# Fitting a minibinder to 7,8-dihydroneopterin aldolase

The binder covers a patch of 7,8-dihydroneopterin aldolase from Hyphomicrobiales where a largely charged helix lies beside strands and a proline-containing loop.

Target sequence: MKGVIDIVGLVLFAKHGVLDEEARIGQRFILDIKLEADVTEAVKHDRLADTVDYGEVVAVTESIFRGKRFYLIEAAAAHVASGILAHFPAVTNVRVTVKKPSAPISAVFDYVATTVERRRDG

Starting minibinder, 82 residues: LIEEIRSIDFSSSSDLTGKKVDEYLKVFRENKVELIKFLARMEEFIEKGGKLSNASVEFLKIAHRYFPDAVAHPTNLEIIAQ

A model of the two together, with the target as the first chain:
């Protein structure tokens, strides 16, 4: 049985961006993460150990997203997607959206964003 | 008006007060690059041992209300929480 697990609106402080000012002061980013995993045993046995623990996904995502500074939000998103696949063998597909509400652009908008999708087979 | 923002003295009791507050907030809403640069200059001032005036602290609280995703550095959050 394939299950979808969504983590929506995860707020993380980080210093991604090309500007020296971004590296100094940082900003909040908002992540949406969509996982596909086999949930057959979790549904059958109602056990946390049989599913992808979304609490652990959040902790791992924060560690990966903040552990390295990238110039591009695409690179940060790809780094998170790869790290999730590496840490959670039951995950077969991961889609990571990174939203940057305070992108340093002279315009009025809610955010700029990127979405990266990775399958376990490539 | 952007040149005024770039020359603000964070230790001054007069630079971030009065009718200028709304004007500066409008600039920041339309020019996020100026907001990020402003916040970076303030952080550098603090890091080098500068003391924010009460006017600068009050402005930072107002800026946080309007731009909570930009005003997110731990130093600024500590100042705002006082």
């Amino acid at each position: 049985m394939k299950g979808v697990i969504d983590i929506v609106g995860l707020v993380l402080f980080a210093k991604h961006g090309v500007l020296d000012e971004e590296a100094r002061i940082g900003q909040r980013f908002i992540l949406d993460i969509k996982l596909e995993a086999d949930v057959t045993e979790a549904v059958k046995h109602d056990r946390l150990a049989d599913t992808v623990d979304y609490g652990e996904v959040v902790a791992v995502t924060e560690s990966i997203f903040r552990g390295k500074r990238f110039y591009l939000i695409e690179a940060a998103a790809a780094h998170v997607a790869s790290g999730i696949l590496a840490h959670f063998p039951a995950v077969t597909n991961v889609r990571v959206t990174v939203k940057k509400p305070s992108a340093p652009i002279s315009a009025v908008f809610d955010y700029v964003a990127t979405t990266v999708e990775r399958r376990r087979d490539g | 008006l952007i040149e005024e923002i770039r020359s603000i003295d964070f230790s001054s009791s007069s630079d971030l007060t009065g009718k200028k507050v709304d004007e500066y907030l409008k600039v920041f809403r339309e020019n996020k690059v100026e907001l990020i640069k402003f916040l970076a200059r303030m952080e550098e001032f603090i890091e080098k041992g500068g003391k924010l005036s009460n006017a600068s602290v009050e402005f930072l609280k107002i800026a946080h209300r309007y731009f909570p995703d930009a005003v997110a550095h731990p130093t600024n959050l500590e100042i705002i929480a006082q």

Binder helix 3 lies against the target's Glu21, Glu22, Arg24 and Ile25, while a later binder loop meets the target's Phe13, Arg28, Pro101 and Ser102. All structures and binding verdicts here are predictions, untested by experiment.

Each round makes substitutions in the parent sequence, the best binder so far.

## Round 1

Q: Binder Ala40 touches target Glu21, Glu44 touches target Arg24, and Asn76 grazes target Ile25. Binder Asp69 meets target Pro101 and Arg28, sharing a backbone hydrogen bond with the latter. How do A40S, E44K, D69N and N76E fare?

A: The set is computed to be strongly unfavorable, and no reliable pose emerges. Lysine may repel target Arg24, but no substitution is isolated.

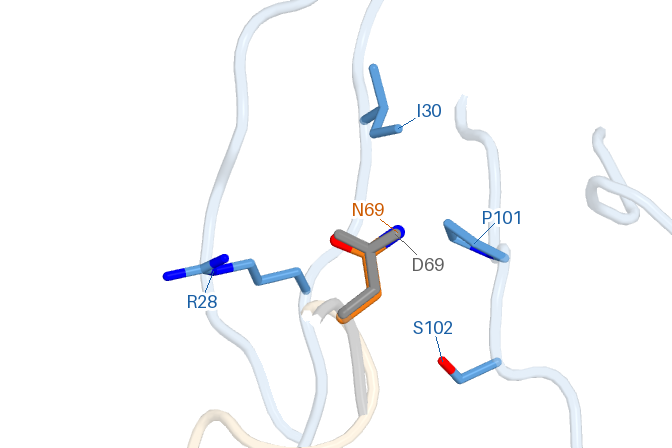
D69N overlaid on the parent's pose near target Arg28, Pro101 and Ser102, with the old side chain gray, the new one orange and target residues blue. The close-ups each come from a single predicted structure, whose polar contacts are dashed; a bond that most other predictions lack is treated as absent in the text.

## Round 2

Q: Binder Glu4, in helix 1, has no lasting target contact. What does E4K do?

A: By the model, this variant is more likely to bind, and it becomes the parent sequence. Lys4 makes no steady contact either, so the contacts do not explain the gain.

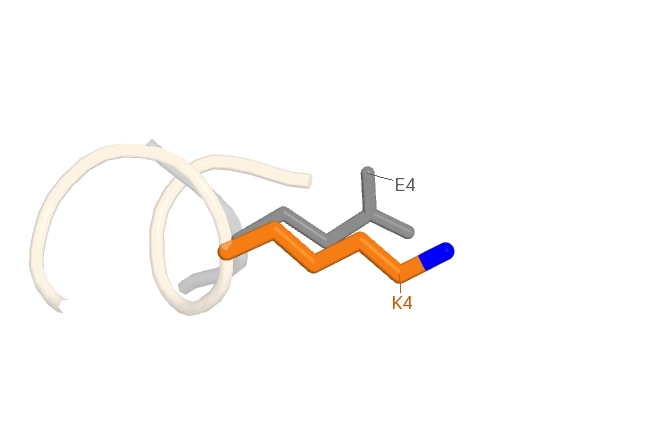
E4K, with no target residue near enough to draw.

## Round 3

Q: Binder Ser12 and Lys20 lack steady contacts, whereas Glu44 meets target Arg24 and Asp69 meets target Arg28 and Pro101. What follows from S12D, K20E, E44D and D69N?

A: Binding is far less likely, by the model, which cannot place the binder reliably. The added negative charge might matter, though the cause is unresolved.

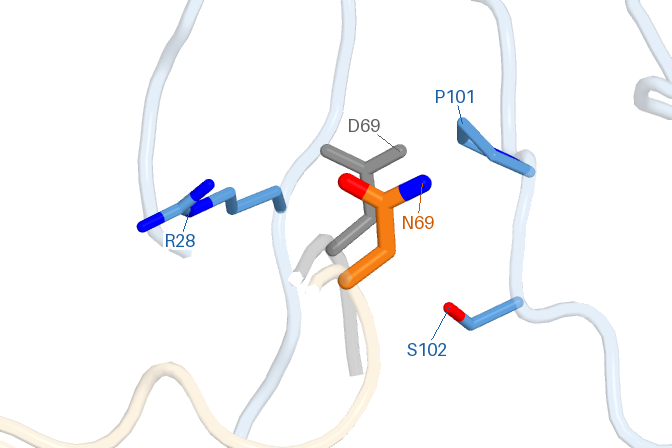
D69N beside target Arg28, Pro101 and Ser102.

## Round 4

Q: In binder helix 3, Leu39 rests on target Ile25 and Glu47 forms a salt bridge with target Arg24. How does L39Q with E47K compare?

A: This pair is computed to be highly unfavorable, with no dependable pose. Glutamine makes a hydrophobic contact polar, and lysine puts like charges together; either could be responsible.

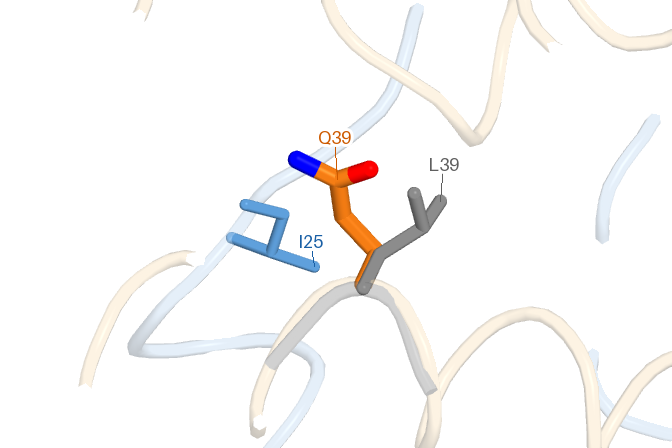
L39Q overlaid on the parent's pose beside target Ile25.

## Round 5

Q: Binder Leu39 contacts target Ile25, and the backbone of binder Ala70 hydrogen-bonds to target Ser102. What happens with L39F and A70K?

A: The model rates the variant much less likely to bind and leaves its placement uncertain. Both side chains grow, so crowding at either site is plausible.

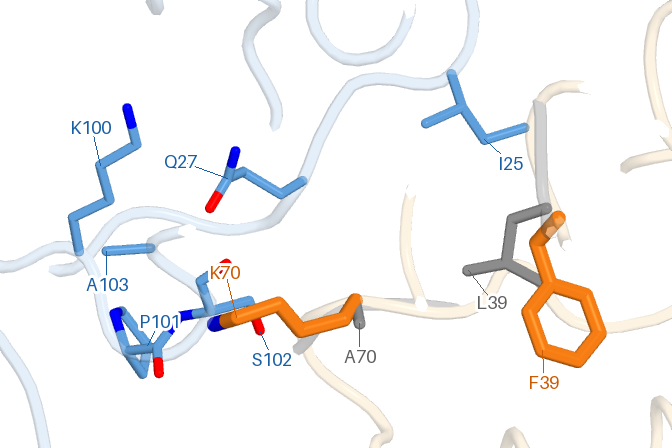
A70K and L39F overlaid on the parent's pose near target Ile25, Gln27, Lys100 and Ser102.

## Round 6

Q: Binder loop residue Asp69 pairs its backbone with target Arg28 and leans on that residue and target Pro101. What does D69N do alone?

A: It is computed to be favorable and joins E4K in the parent sequence. Asn69 keeps the same contacts, so perhaps a neutral amide is easier to bury here than a carboxylate. The losses in rounds 1 and 3 probably arise from the accompanying substitutions.

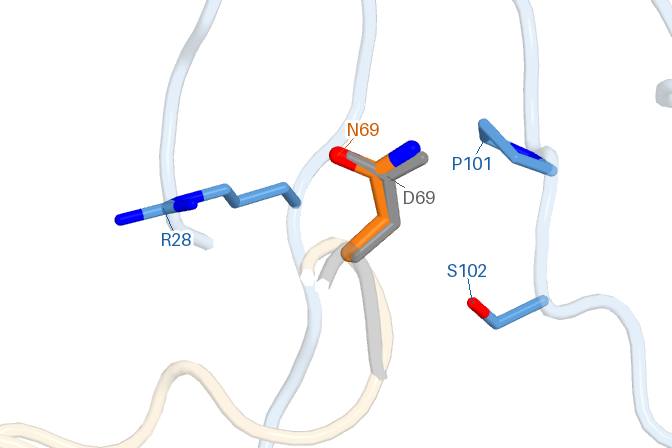
D69N with target Arg28, Pro101 and Ser102.

## Round 7

Q: Binder Lys37 touches target Glu21, Glu43 touches target Arg24 and Ile25, Glu47 pairs with target Arg24, and Ala72 meets target Phe13 and Arg28. What of K37R, E43H, E47I and A72G?

A: Together they are computed to be very unfavorable, and no trustworthy complex results. Removing two acids near target Arg24 may cost attraction, while glycine may loosen the binder loop.

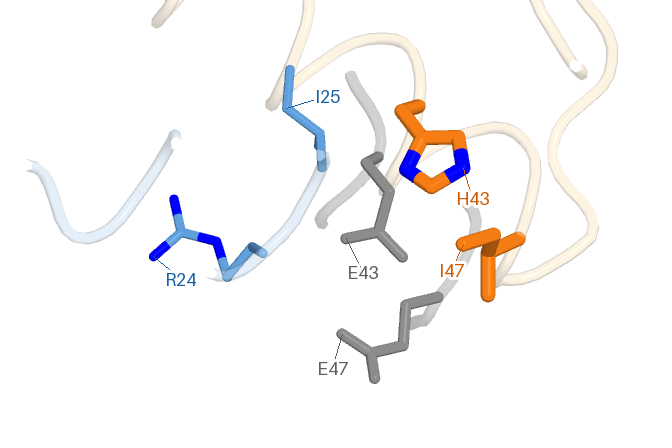
E43H and E47I near target Arg24 and Ile25.

## Round 8

Q: Pro74, in binder helix 5, sits against target Phe13. How does P74W fare?

A: Tryptophan leaves the design far less likely to bind, by the model, with no well-defined pose. Proline's compact, rigid ring probably fits the aromatic neighbor or shapes the helix start in a way a bulky indole cannot.

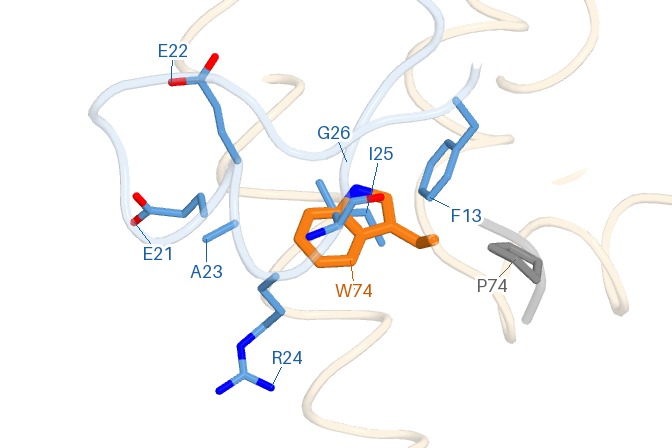
P74W overlaid on the parent's pose near target Phe13 and Glu21 through Gly26.

## Round 9

Q: Binder Glu30 shares a backbone hydrogen bond with target Ala107, Asn31 hydrogen-bonds to target Ser106, Lys37 touches target Glu21, and Glu47 pairs with target Arg24. What do E30I, N31D, K37L and E47R bring?

A: The computed result is strongly unfavorable, without a reliable pose. Arginine facing target Arg24 is a suspect, echoing round 4, but the other substitutions may contribute.

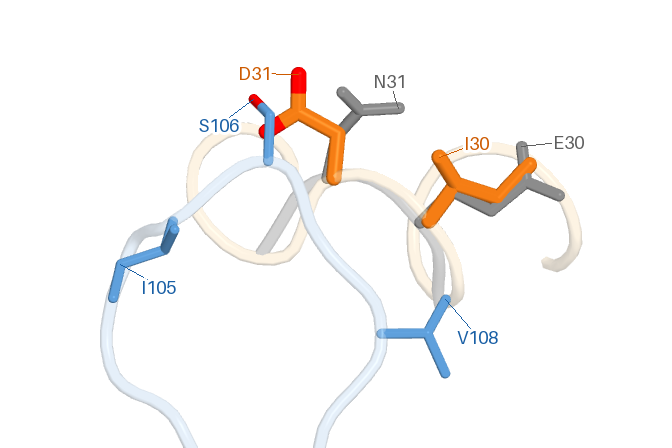
E30I and N31D overlaid on the parent's pose near target Ile105, Ser106 and Val108.

## Round 10

Q: Binder Leu39 lies against target Ile25. What is the effect of L39I?

A: By the model, the isomer is much less likely to bind, and its pose is uncertain. Hydrophobicity hardly changes, which points to shape: branching next to the backbone may suit the helix or its packing poorly.

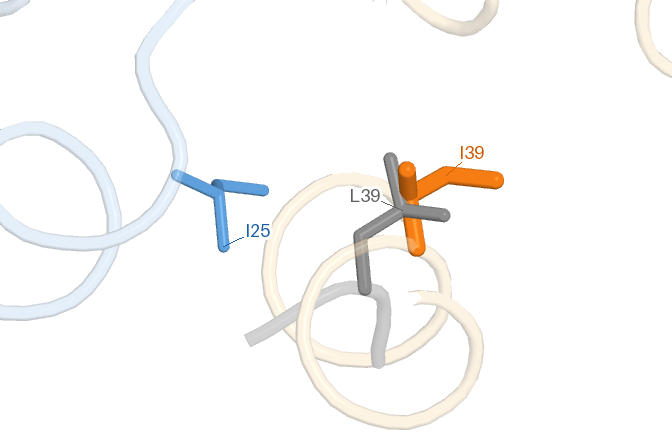
L39I beside target Ile25.

## Round 11

Q: The backbones of binder Glu30 and Pro68 hydrogen-bond to target Ala107 and Arg28, respectively, while binder Glu44 and His73 touch target Arg24 and Ile25. How do E30M, E44D, P68W and H73F perform?

A: They are computed to be highly unfavorable, yielding no convincing pose. Replacing proline could reshape the binder loop, although the four effects cannot be separated.

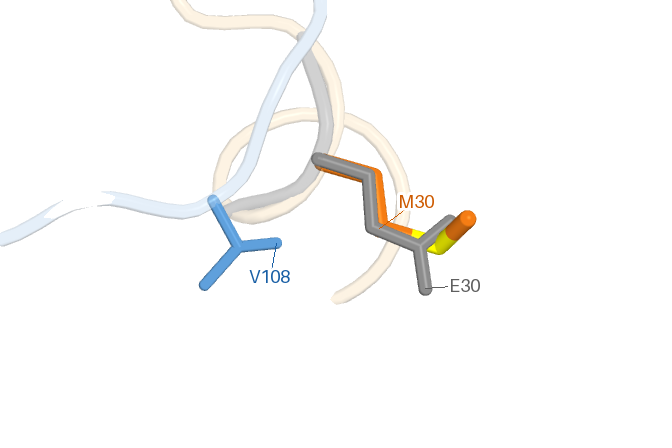
E30M overlaid on the parent's pose beside target Val108.

## Round 12

Q: Binder Lys32 brushes target Pro101 through Ile105, Ile36 meets target Glu21 and Glu22, Glu44 meets target Arg24, and Pro74 meets target Phe13. What comes of K32R, I36L, E44W and P74K?

A: The model finds binding far less likely and settles on no clear arrangement. Losing binder Pro74 may be enough, given round 8, but lysine is not tested there alone.

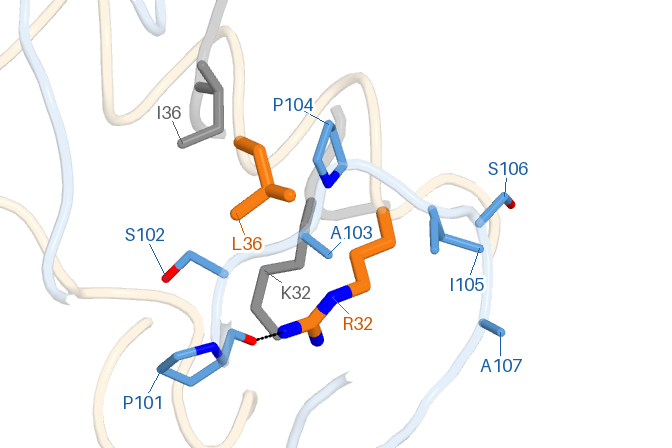
I36L and K32R with target Pro101 through Ala107.

## Round 13

Q: Binder Glu43 touches target Arg24 and Ile25, while Asn54, in binder helix 4, has no steady contact. What do E43L and N54D do?

A: The pair is computed to be favorable, and both enter the parent sequence. Binder Leu43 contacts only target Ile25, and Asp54 gains no partner. A better hydrophobic match is the likely reason, though neither substitution is isolated.

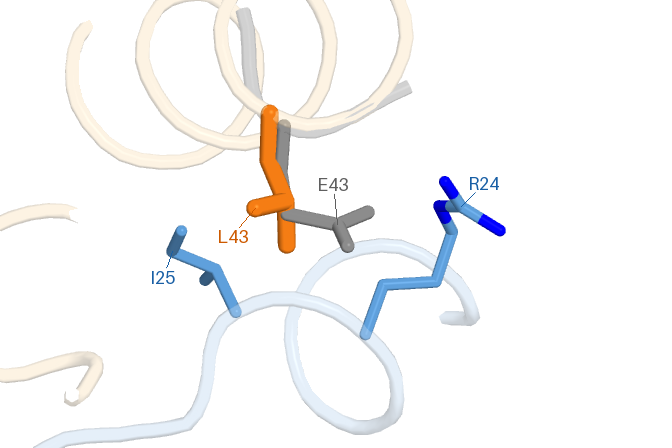
E43L near target Arg24 and Ile25.

## Round 14

Q: Binder loop residue Asn31 hydrogen-bonds to target Ser106. How does N31Q compare?

A: The design becomes much less likely to bind, by the model. Gln31 only grazes target Ser106, although binder Leu43 gains contact with target Arg24. The extra methylene probably keeps the amide from sitting snugly against the target loop.

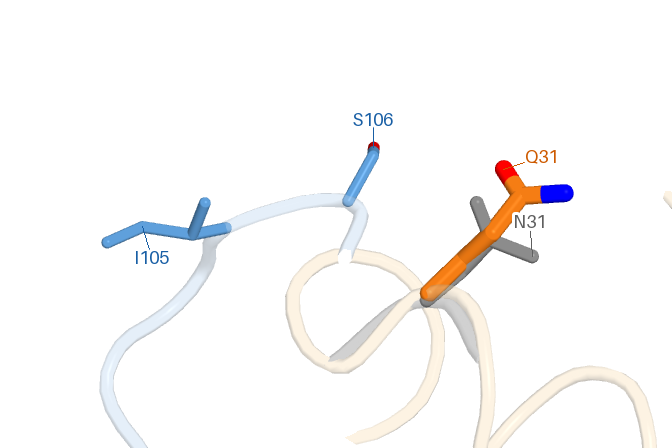
N31Q near target Ile105 and Ser106.

## Round 15

Q: Binder Val33 touches target Pro104, Leu43 touches target Ile25, Glu44 now lacks a steady contact, and Asn76 skims target Ile25. What results from V33L, L43Y, E44D and N76F?

A: This design is more likely to bind, by the model, and becomes the parent sequence. Binder Leu33, Tyr43 and Phe76 keep their predecessors' contacts, and Asp44 forms a salt bridge with target Arg24. Binder Glu30 gains contact with target Val108, as does Ile36 with target Ile25, while Asn31 trades its hydrogen bond to target Ser106 for packing. The bridge and broader packing may both help, but E44D also appears in the unfavorable rounds 3 and 11.

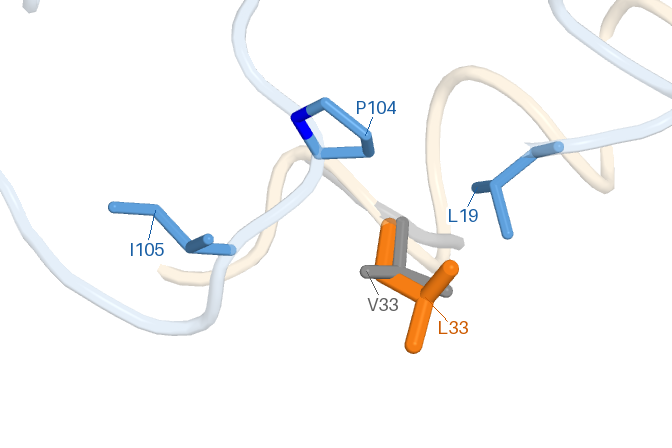
V33L near target Leu19, Pro104 and Ile105.

## Round 16

Q: Binder Lys32 now touches target Ser102 and pairs its backbone with target Ile105, while Leu39 rests on target Ile25. What about K32M with L39Y?

A: The combination is computed to be strongly unfavorable. Met32 keeps those contacts and adds target Ala103 and Pro104, and Tyr39 still meets target Ile25, but binder Ile36 loses target Glu22 and Ile25. Tyrosine may displace the helix, consistent with other losses at position 39, though methionine is not cleared.

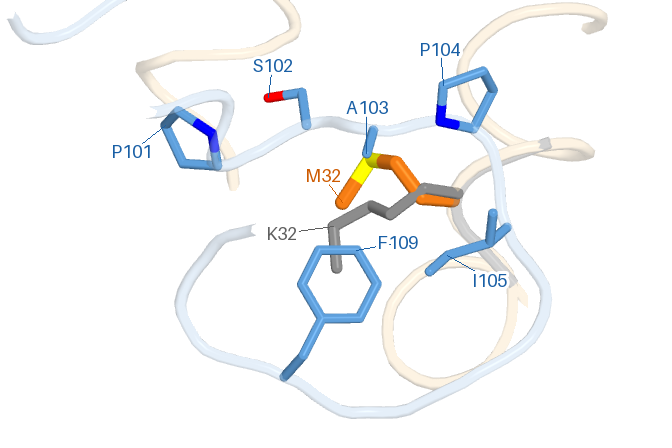
K32M with target Pro101 through Ile105 and Phe109.

## Round 17

Q: Binder Leu33 lies on target Pro104, and Ala72 on target Phe13 and Arg28. How do L33K and A72L fare?

A: By the model, binding is far less likely. Both positions keep their partners, and binder Asn69 adds a hydrogen bond to target Arg28. However, binder Pro68 and Ala70 lose their backbone hydrogen bonds to target Arg28 and Ser102, and binder Glu30 leaves target Val108. Leucine may push the binder loop aside, and lysine may suit the nonpolar proline poorly.

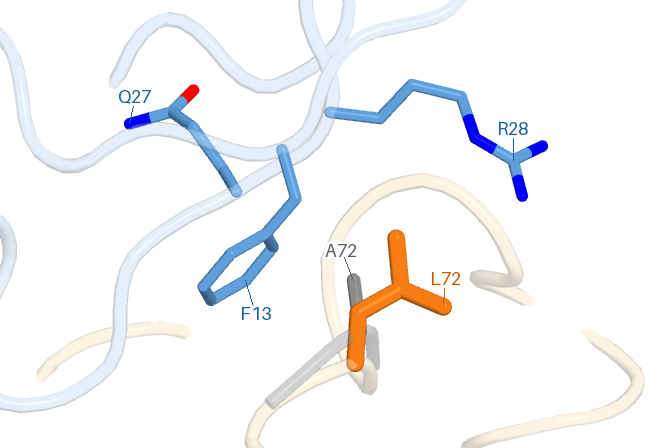
A72L near target Phe13, Gln27 and Arg28.

## Round 18

Q: Binder Glu30 meets target Ala107 and Val108, Lys37 meets target Glu21, Tyr43 meets target Ile25, and Ala72 meets target Phe13 and Arg28. What follows from E30K, K37E, Y43N and A72D?

A: These are computed to be very unfavorable, leaving no credible pose. Possible causes include repulsion from target Glu21 and polar groups facing target Ile25 and Phe13.

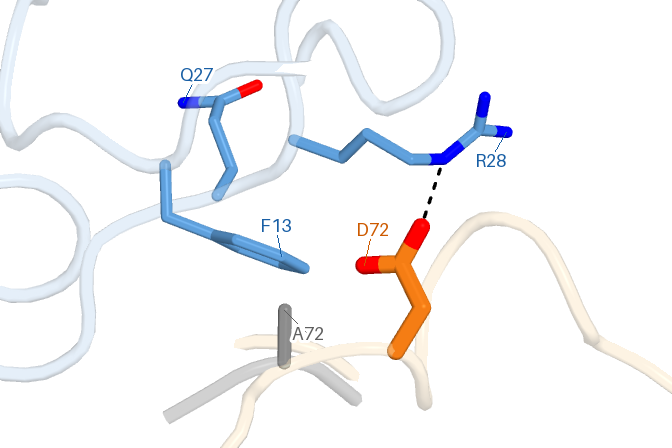
A72D near target Phe13, Gln27 and Arg28.

## Round 19

Q: Binder Glu30 pairs its backbone with target Ala107 and touches target Val108, while Tyr43 rests on target Ile25. What do E30V and Y43K do?

A: The variant is much less likely to bind, by the model. Val30 preserves both contacts, and Lys43 touches target Arg24 as well as Ile25. Positive charge beside that arginine is a plausible cost, although valine could contribute.

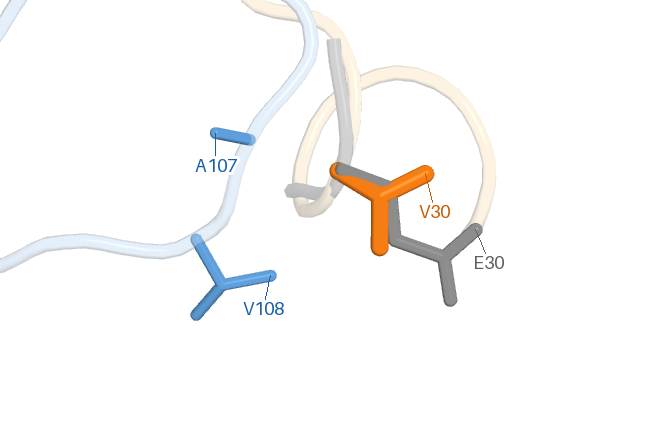
E30V near target Ala107 and Val108.

## What the predictions favor

The best design comes from round 15 and carries E4K, V33L, E43Y, E44D, N54D, D69N and N76F. By the model, it is far more likely to bind than the starting design, and its interface is predicted with confidence.

Its sequence: LIEKIRSIDFSSSSDLTGKKVDEYLKVFRENKLELIKFLARMYDFIEKGGKLSDASVEFLKIAHRYFPNAVAHPTFLEIIAQ

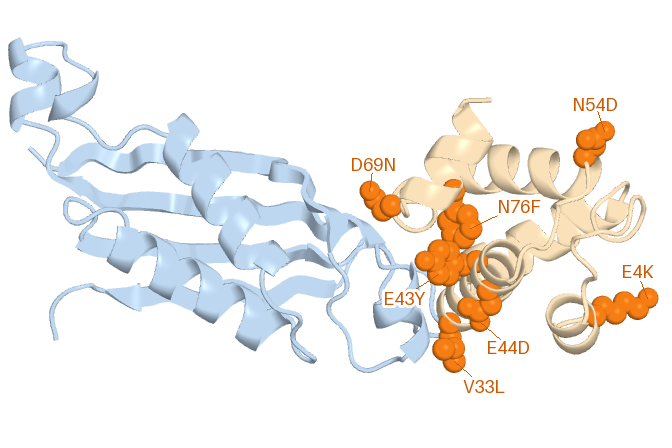
The whole final complex, with the target pale blue, the binder pale orange and side chains that differ from the start as orange spheres.

Along the target helix, the predictions favor hydrophobic cover for target Ile25 from binder Ile36, Leu39 and a leucine or tyrosine at 43. They also favor acids near target Arg24, with binder Asp44 supplying the salt bridge, while binder Lys37 and Ala40 meet target Glu21.

Elsewhere, backbone hydrogen bonds carry much of the modelled interface: binder positions 30 and 32 pair with target Ala107 and Ile105, and binder positions 68 to 70 with target Arg28 and Ser102. The favored binder side chains nearby are asparagines at 31 and 69, a nonpolar residue at 33 against target Pro104, and compact Ala72 and Pro74 against target Phe13.

Single substitutions argue against isoleucine at binder position 39, glutamine at 31 and tryptophan at 74. Less certainly, because the evidence comes from combinations, the predictions also favor avoiding other replacements of Leu39, bulk or charge at 72, and positive charge at 43, 44 or 47.